# Side-chain swaps in an antibody Fv against an HMA domain-containing protein

The target is an HMA domain-containing protein from Pentapetalae.

Target sequence: MKQVIVFKVQMACGKSRVKARTVVAKACGVNSLALQGDDRIVVSGDGIDAAHLTYCLRKKVGHTDIISIMLMHQ

Starting Fv, numbered sequentially along each chain: VH: QVQLVQSGAEVKKPGSSVKVSCKASGYTFDANISSWVRQAPGQGLEWIGGILLIFDLKNYNAKFQGRVTITVDKSTTTAYMELSSLRSEDTAVYFCARSDISDYYFGMDVWGQGTTVTVSS VL: DIQMTQSPSSLSASVGDRVTITCKASQSIFRALAWYQQKPGKAPKFLIYAASSLASGVPDRFSGSGSGTDFTLTISSLQPEDFATYFCQQYLESSRTFGQGTKLEIK

This is the structural model for those sequences.
């Protein structure tokens, strides 16, 4: 299932932002990502395990919540 | 201030096409979804399709896929919706709308003024 | 597609009344729900996103609640300018769907 996910991630500094990009880019199913403002990451992909990605972001970067998911209908 | 300004009203014959423009201002174009919604007289709102600009991801309502094309010109911050093979049932007000993913996620927070398209046989 | 069903289709109320409009999704949409207000001849006005968050500039007499399949929009003390048609919309799927609308009329 193709998805667009918006995460809120505490990543105020440049090093935490780089780490967040790395964590998301390595996740299975991720096609694209973009950082928006200070604390948002927008991710698109197919078959993303959003719960697992949230866990990884919390563990390696900072406080993370899934703000919204859009399922791309074929 | 973000604004969406649409092209003017159109009167069309059945079988023809219409292309409605939607000019965005306020410099938030890249972080947005551009969407199209129509409302037939006395009816509710019907989503036509949209494009997630940051990833160039297009989606169409299956009812219209095959007759509708949504395009964008990022240099002019203008979105377009073209509907072909017009029928009288396509008579409606056509709205463009945007979603600011950073603030309002996928809610349609800014709407154009609407473009009346009349298809008369 | 996820169907959105609003209830009631219309209602009459007086200024000062507390009114509640409901919206039911055919499957769980979590909190991916928006509410819009529309007056005749005008574009819809964005009221609420994420089921309960007020958009900028929306008076605090408006509130939203719910998650999953059952959602409500409440106006705590109806004002003359609140007579309009209200639509819910799911945005969990890109094939966005709106409720059929609830027309709020002056009694």

All structures and binding effects here are predicted by computation, not measured in a laboratory.

## 1. VH Ile101Val

In the starting design, the first parent, VH Ile101 rests against target Val6 and Val42. Does Ile101Val improve or worsen binding?

Prediction: Neither; it looks neutral, so the parent stays. Valine keeps both contacts, and VH Ser102 now leans on target Arg40. Isoleucine's extra carbon seems dispensable on this hydrophobic patch.

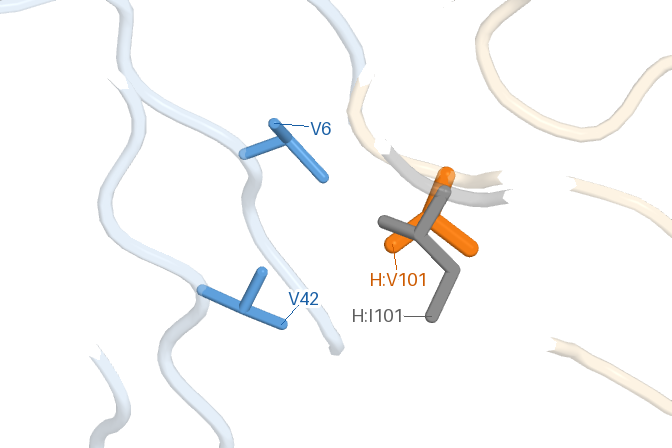
VH Ile101Val beside target Val6 and Val42, with the old side chain gray, the new one orange and target residues blue. Dashes in these pictures mark polar contacts in a single prediction; only those that persist from model to model count as bonds in the text.

## 2. VH Ile33Asp/Leu52Ile/Ile54Leu

VH Ile33, Leu52 and Ile54 touch target Met70, Val4 and Val42, respectively. Do these swaps do anything to binding?

Prediction: Yes, they weaken it, and the parent stays. No reliable pose emerges. Placing a charge against methionine may be costly, but that swap is not tested alone.

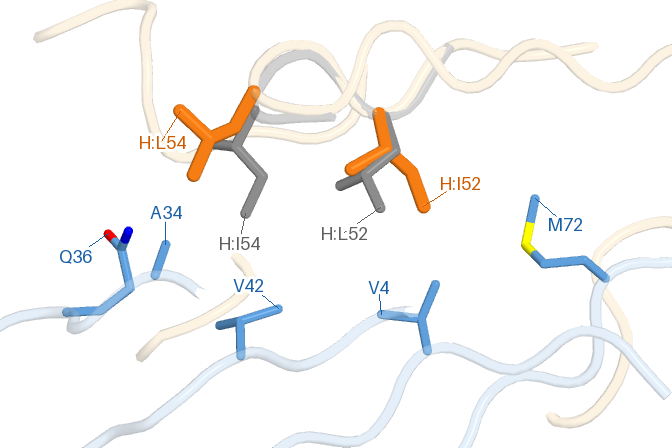
VH Leu52Ile/Ile54Leu laid onto the parent's pose, near target Val4, Ala34 and Val42.

## 3. VH Phe106Ile

VH Phe106 lies against target Ser68 and Met70. Is the Phe106Ile variant a stronger binder?

Prediction: No, it binds about as well and is not kept. Isoleucine makes no lasting target contact, suggesting that this parent depends little on the ring.

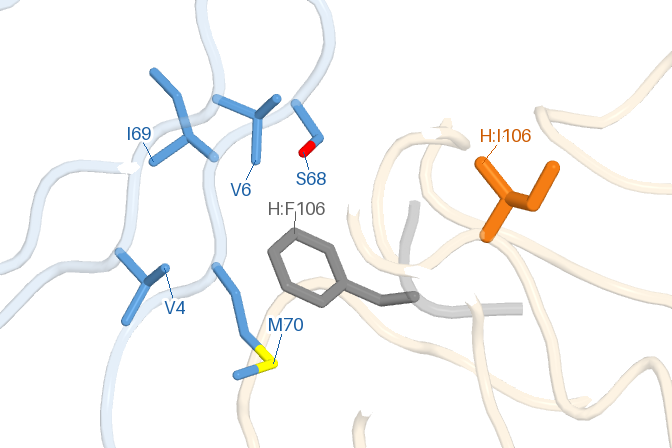
VH Phe106Ile near target Val4, Ser68 and Met70.

## 4. VH Phe55Gln

VH Phe55 covers target Ser32, Leu33, Ala34, Val42 and Ser44. True or false: with Phe55Gln, the Fv no longer binds as well as the parent.

Prediction: True, it binds less well and is dropped. The complex cannot be modelled with confidence. Flexible, polar glutamine is probably a poor substitute for a flat hydrophobic ring lying across these strands.

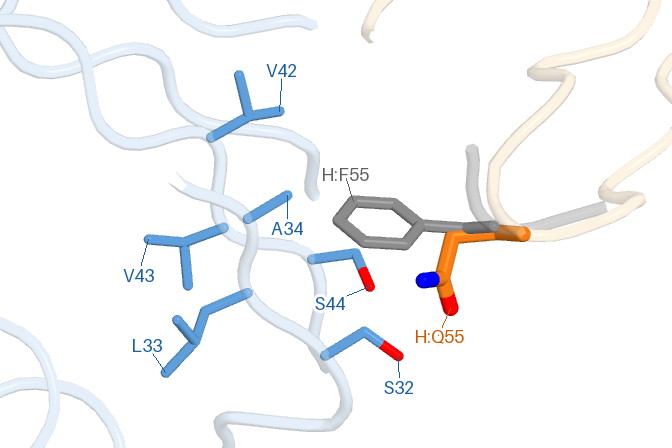
VH Phe55Gln laid onto the parent's pose, near target Ser32, Ala34, Val42 and Ser44.

## 5. VH Phe106Val

The parent still has VH Phe106 against target Ser68 and Met70. Can you tell whether Phe106Val improves or worsens binding?

Prediction: Neither; the parent stays. Valine only grazes target Ser68, while VH Phe55 reaches target Val43 and VH Ile101 gains a backbone hydrogen bond to target Ser68. These gains may offset the lost packing.

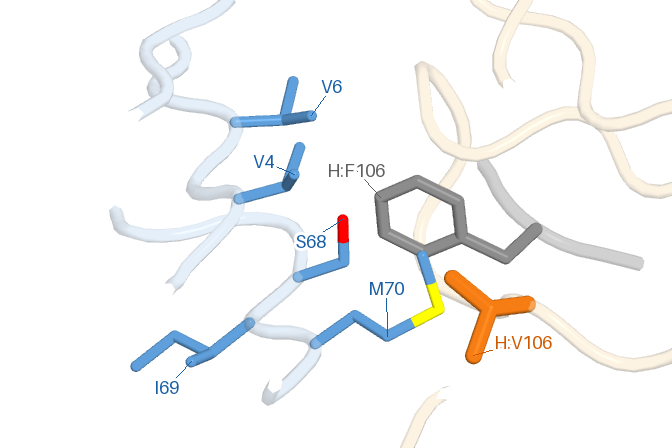
VH Phe106Val near target Val4, Ser68 and Met70.

## 6. VL Tyr91Arg

VL Tyr91 lightly brushes target Ser68, Ile69 and Met70. Does Tyr91Arg affect binding at all?

Prediction: Yes, it weakens it and is dropped. The pose is uncertain, and tyrosine's faint contacts do not explain the loss. It may support the neighboring loops.

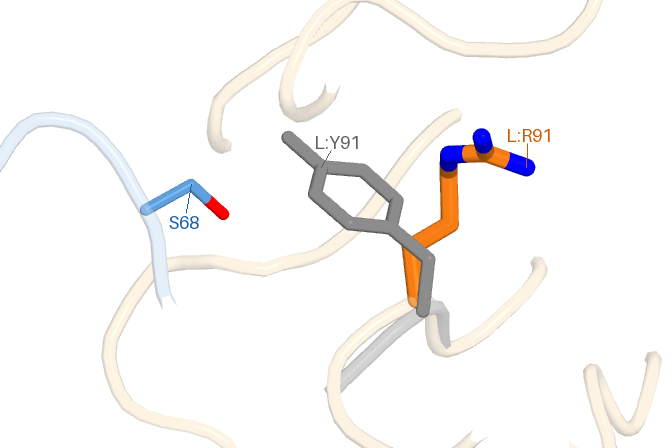
VL Tyr91Arg laid onto the parent's pose, near target Ser68.

## 7. VH Gly107Ala

VH Gly107 has no stable contact with the target. Is the Gly107Ala variant a stronger binder?

Prediction: No, it binds about as well, and the parent stays. Alanine makes no stable contact either, and its methyl group is apparently tolerated.

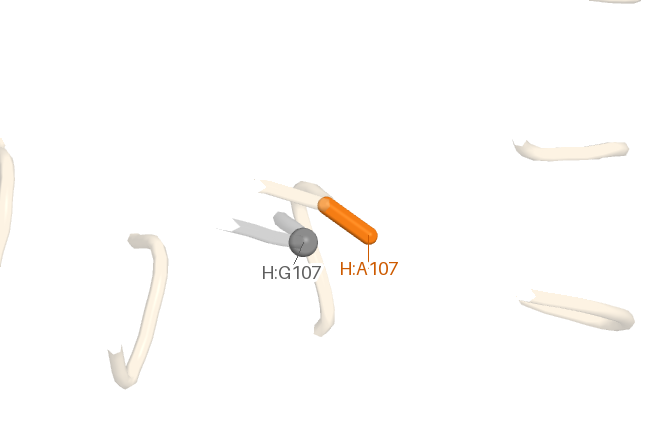
VH Gly107Ala, with no target residue close enough to draw.

## 8. VL Glu93Lys

VL Glu93 skims target Met70, Leu71 and His73. True or false: with Glu93Lys, the Fv binds less well than the parent.

Prediction: False; it binds better and becomes the new parent. Lysine settles against target His73. Removing a negative charge may also help, since the target is rich in lysine and arginine.

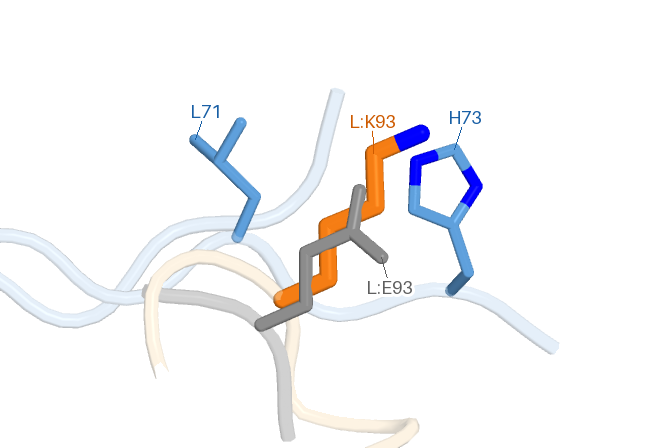
VL Glu93Lys beside target Leu71 and His73.

## 9. VH Ile54Asn/Ser102Ile with VL Tyr91Trp

In this parent, VH Ile54 touches target Ala34, VH Ser102 makes a backbone hydrogen bond to target Arg40, and VL Tyr91 brushes target Ser68 through Met70. Do the swaps improve or worsen binding?

Prediction: They worsen it greatly and are dropped. No dependable pose is found. Lost hydrophobic packing at VH 54 or crowding by tryptophan could be responsible, but the effects cannot be separated.

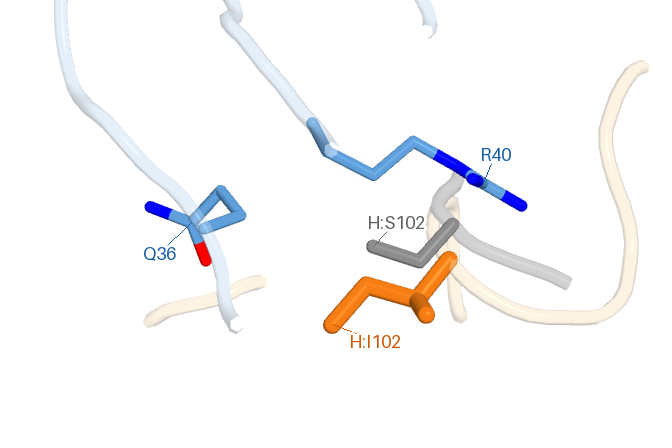
VH Ser102Ile laid onto the parent's pose, near target Gln36 and Arg40.

## 10. VH Ser102Leu

VH Ser102 meets the target only through the backbone hydrogen bond to Arg40. Does Ser102Leu do anything to binding?

Prediction: Yes, it strengthens it, giving a new parent. Leucine keeps that bond and adds packing against target Gln36 and Arg40. Both have polar tips on hydrocarbon stems, which likely offer leucine a surface that serine is too short to use.

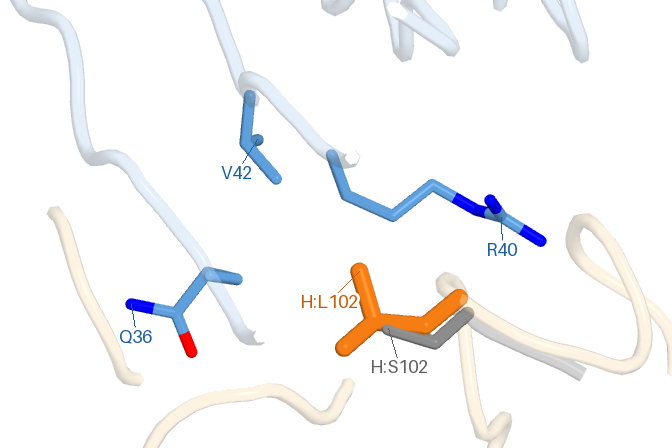
VH Ser102Leu beside target Gln36, Arg40 and Val42.

## 11. VL Ala32Phe

VL Ala32 makes no consistent target contact. Is the Ala32Phe variant a stronger binder?

Prediction: No, it is far weaker and is dropped. Phenylalanine finds no consistent contact either, and the binding pose shifts. The bulky ring may not fit the original arrangement.

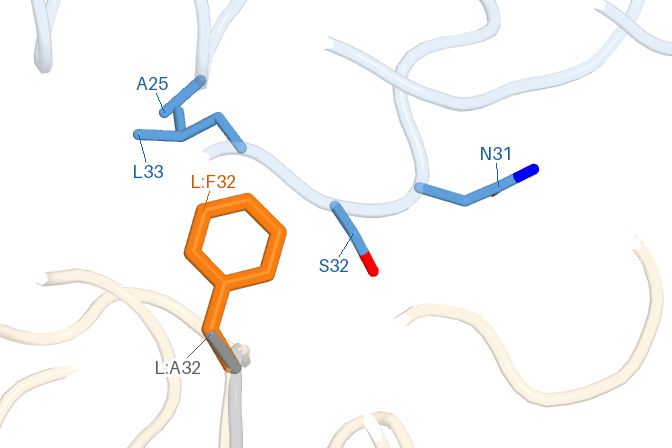
VL Ala32Phe, with the parent laid onto the new pose, near target Ala25, Asn31, Ser32 and Leu33.

## 12. VH Asn59Thr/Tyr105Trp with VL Ser94Ile

VH Asn59 and VL Ser94 both touch target Met72 and hydrogen-bond to the backbone of target His73. VL Ser94 also contacts target Met70 and Leu71, while VH Tyr105 covers target Ile67 and Ser68. True or false: this variant no longer binds as well as the parent.

Prediction: True, it binds far less well and is dropped. Both bonds to target His73 vanish, threonine scarcely reaches target Met72, and VH Phe106 loses target Val4. Tryptophan keeps tyrosine's contacts. The lost hydrogen bonds may contribute, though no swap is isolated.

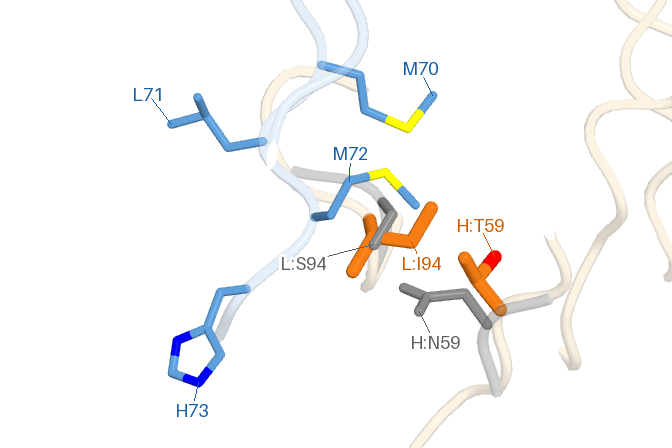
VH Asn59Thr and VL Ser94Ile beside target Met70 through His73.

## 13. VH Phe55His with VL Leu92Tyr/Ser94Ile

VH Phe55 spans target Ser32 through Ala34 and Val42 through Ser44. VL Leu92 and Ser94 pair backbone to backbone with target Leu71, and Ser94 also contacts target Met70, Met72 and His73. Do the swaps improve or worsen binding?

Prediction: They worsen it sharply, and the parent stays. Without a trustworthy pose, the cause is unclear. A more polar residue at VH 55 and isoleucine at VL 94 each appear in an earlier weakened variant, so both are suspects.

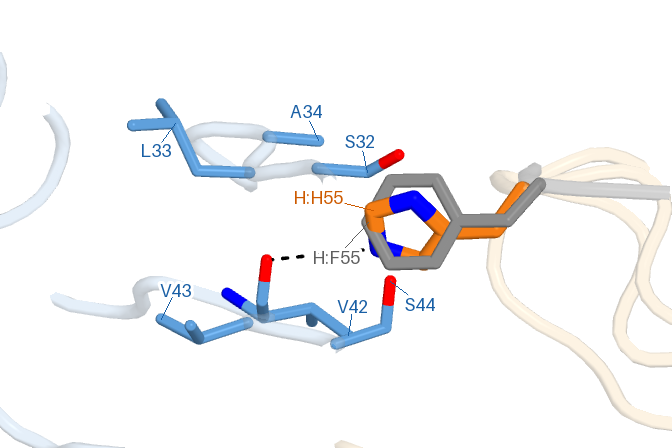
VH Phe55His near target Ser32, Ala34, Val42 and Ser44.

## 14. VH Ile33Tyr/Asp56Asn/Tyr105Gly

VH Ile33 touches target Met70, VH Asp56 has no regular target partner, and VH Tyr105 covers target Ile67 and Ser68. Do these swaps change binding at all?

Prediction: Yes, they strengthen it, and all three enter the parent. VH Tyr33 keeps target Met70, asparagine remains unengaged, and glycine only grazes target Ser68. VH Phe106 loses target Ile69, but VH Asp103 gains a salt bridge to target Arg40. Glycine may let the loop bend toward that charge, although credit belongs to the set.

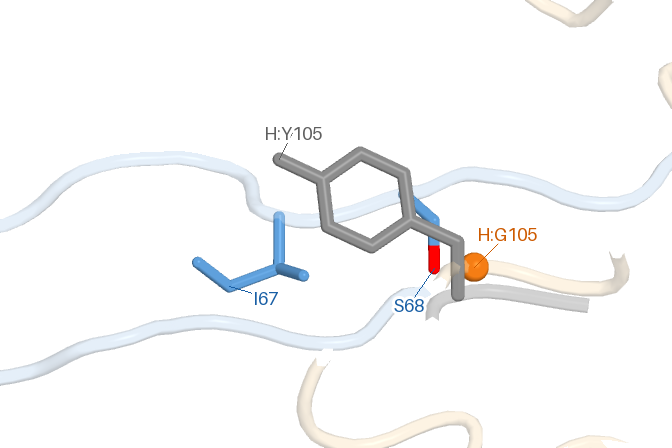
VH Tyr105Gly beside target Ile67 and Ser68.

## 15. VH Ile54Trp/Leu57Phe/Phe106Tyr

VH Ile54 touches target Val42, VH Leu57 touches target Met72, and VH Phe106 meets target Val4, Ser68 and Met70. Is this variant a stronger binder?

Prediction: No, it is much weaker and is dropped. Tryptophan adds target Ala34 and Gln36, and VH Phe57 adds target Val4, which VH Tyr106 loses. VH Phe55 also gains Val4 but leaves target Ser32, Leu33 and Ala34. Its enlarged neighbors may push it out of place.

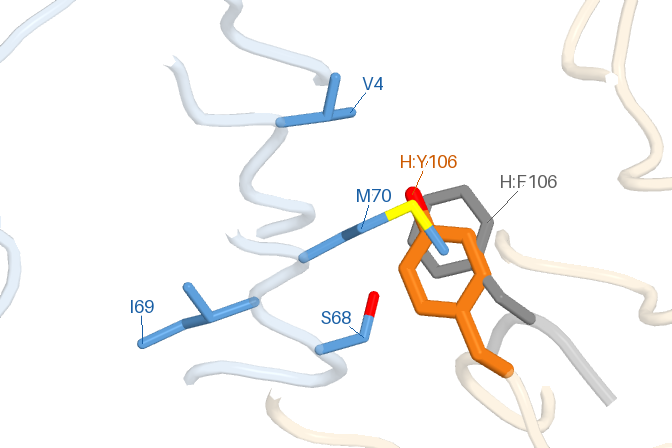
VH Phe106Tyr near target Val4, Ser68 and Met70.

## 16. VH Phe106Leu

VH Phe106 still meets target Val4, Ser68 and Met70. True or false: with Phe106Leu, binding falls below the parent's.

Prediction: True, it binds less well, and the parent stays. Leucine touches target Met70 and Met72. Among other shifts, VH Tyr33 moves from target Met70 to Met72, and VH Leu57 from target Met72 to Lys2. Isoleucine and valine are neutral in the starting design, so the ring may matter more once its neighbors change.

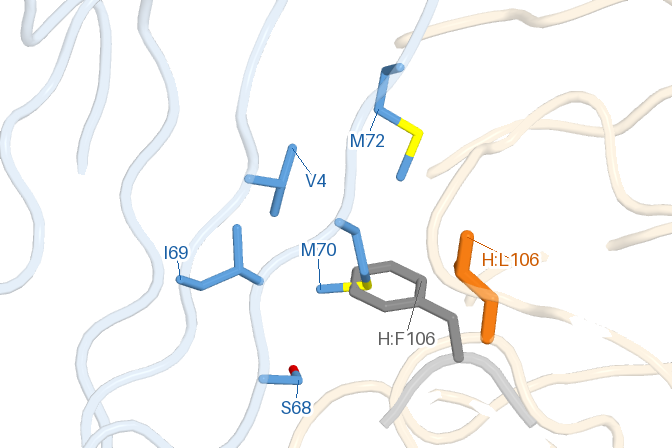
VH Phe106Leu near target Val4, Ser68, Met70 and Met72.

## 17. VL Lys93Phe

In the current parent, VL Lys93 only brushes target Met70 and Leu71. Does Lys93Phe improve or worsen binding?

Prediction: Neither; it looks neutral, and lysine stays. Phenylalanine rests on target Leu71 and His73. The earlier gain here may owe more to removing glutamate than to adding a positive charge.

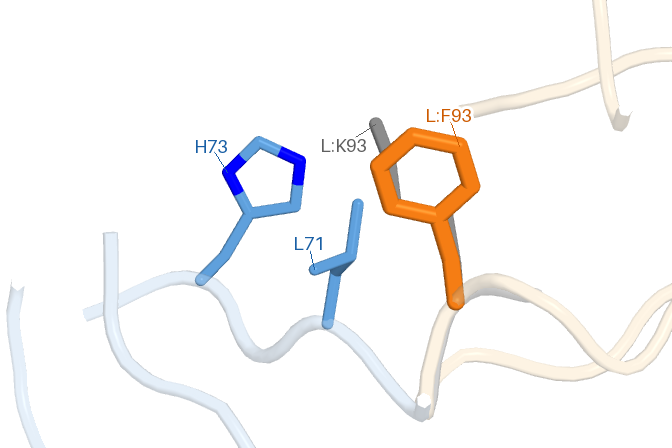
VL Lys93Phe beside target Leu71 and His73.

## What this target wants

The best design carries VH Ile33Tyr/Asp56Asn/Ser102Leu/Tyr105Gly and VL Glu93Lys. Its interface is confidently modelled, and it is predicted to bind far better than the start.

Final sequence: VH: QVQLVQSGAEVKKPGSSVKVSCKASGYTFDANYSSWVRQAPGQGLEWIGGILLIFNLKNYNAKFQGRVTITVDKSTTTAYMELSSLRSEDTAVYFCARSDILDYGFGMDVWGQGTTVTVSS VL: DIQMTQSPSSLSASVGDRVTITCKASQSIFRALAWYQQKPGKAPKFLIYAASSLASGVPDRFSGSGSGTDFTLTISSLQPEDFATYFCQQYLKSSRTFGQGTKLEIK

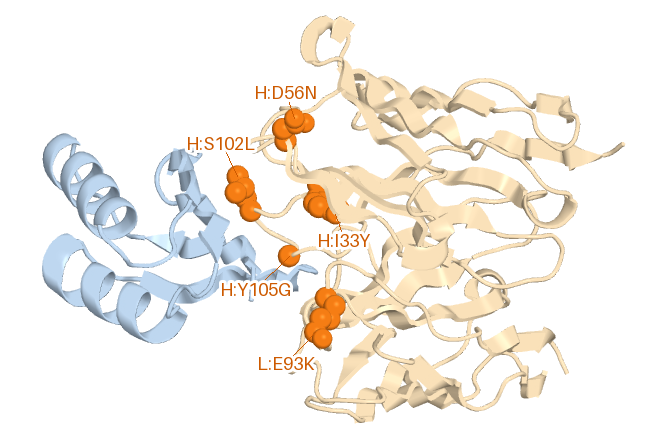
The final complex, with the target pale blue, the binder pale orange and side chains that differ from the start as orange spheres.

The predictions favor hydrophobic cover over the target's strands: phenylalanine at VH 55, medium aliphatic side chains at VH 52, 54 and 101 against target Val4, Val6 and Val42, and VH Tyr33, Leu57 and Phe106 around target Met70 and Met72. At target Arg40, they favor packing by VH Leu102 beside a salt bridge from VH Asp103. The favored design also keeps the backbone pairing of VL Leu92 and Ser94 with target Leu71, with lysine or phenylalanine preferred to glutamate between them.

They disfavor glutamine at VH 55, arginine at VL 91, a bulky ring at VL 32 and, in the final setting, leucine at VH 106. Combined swaps argue more tentatively against crowding VH Phe55 or replacing the small polar VH Asn59 and VL Ser94.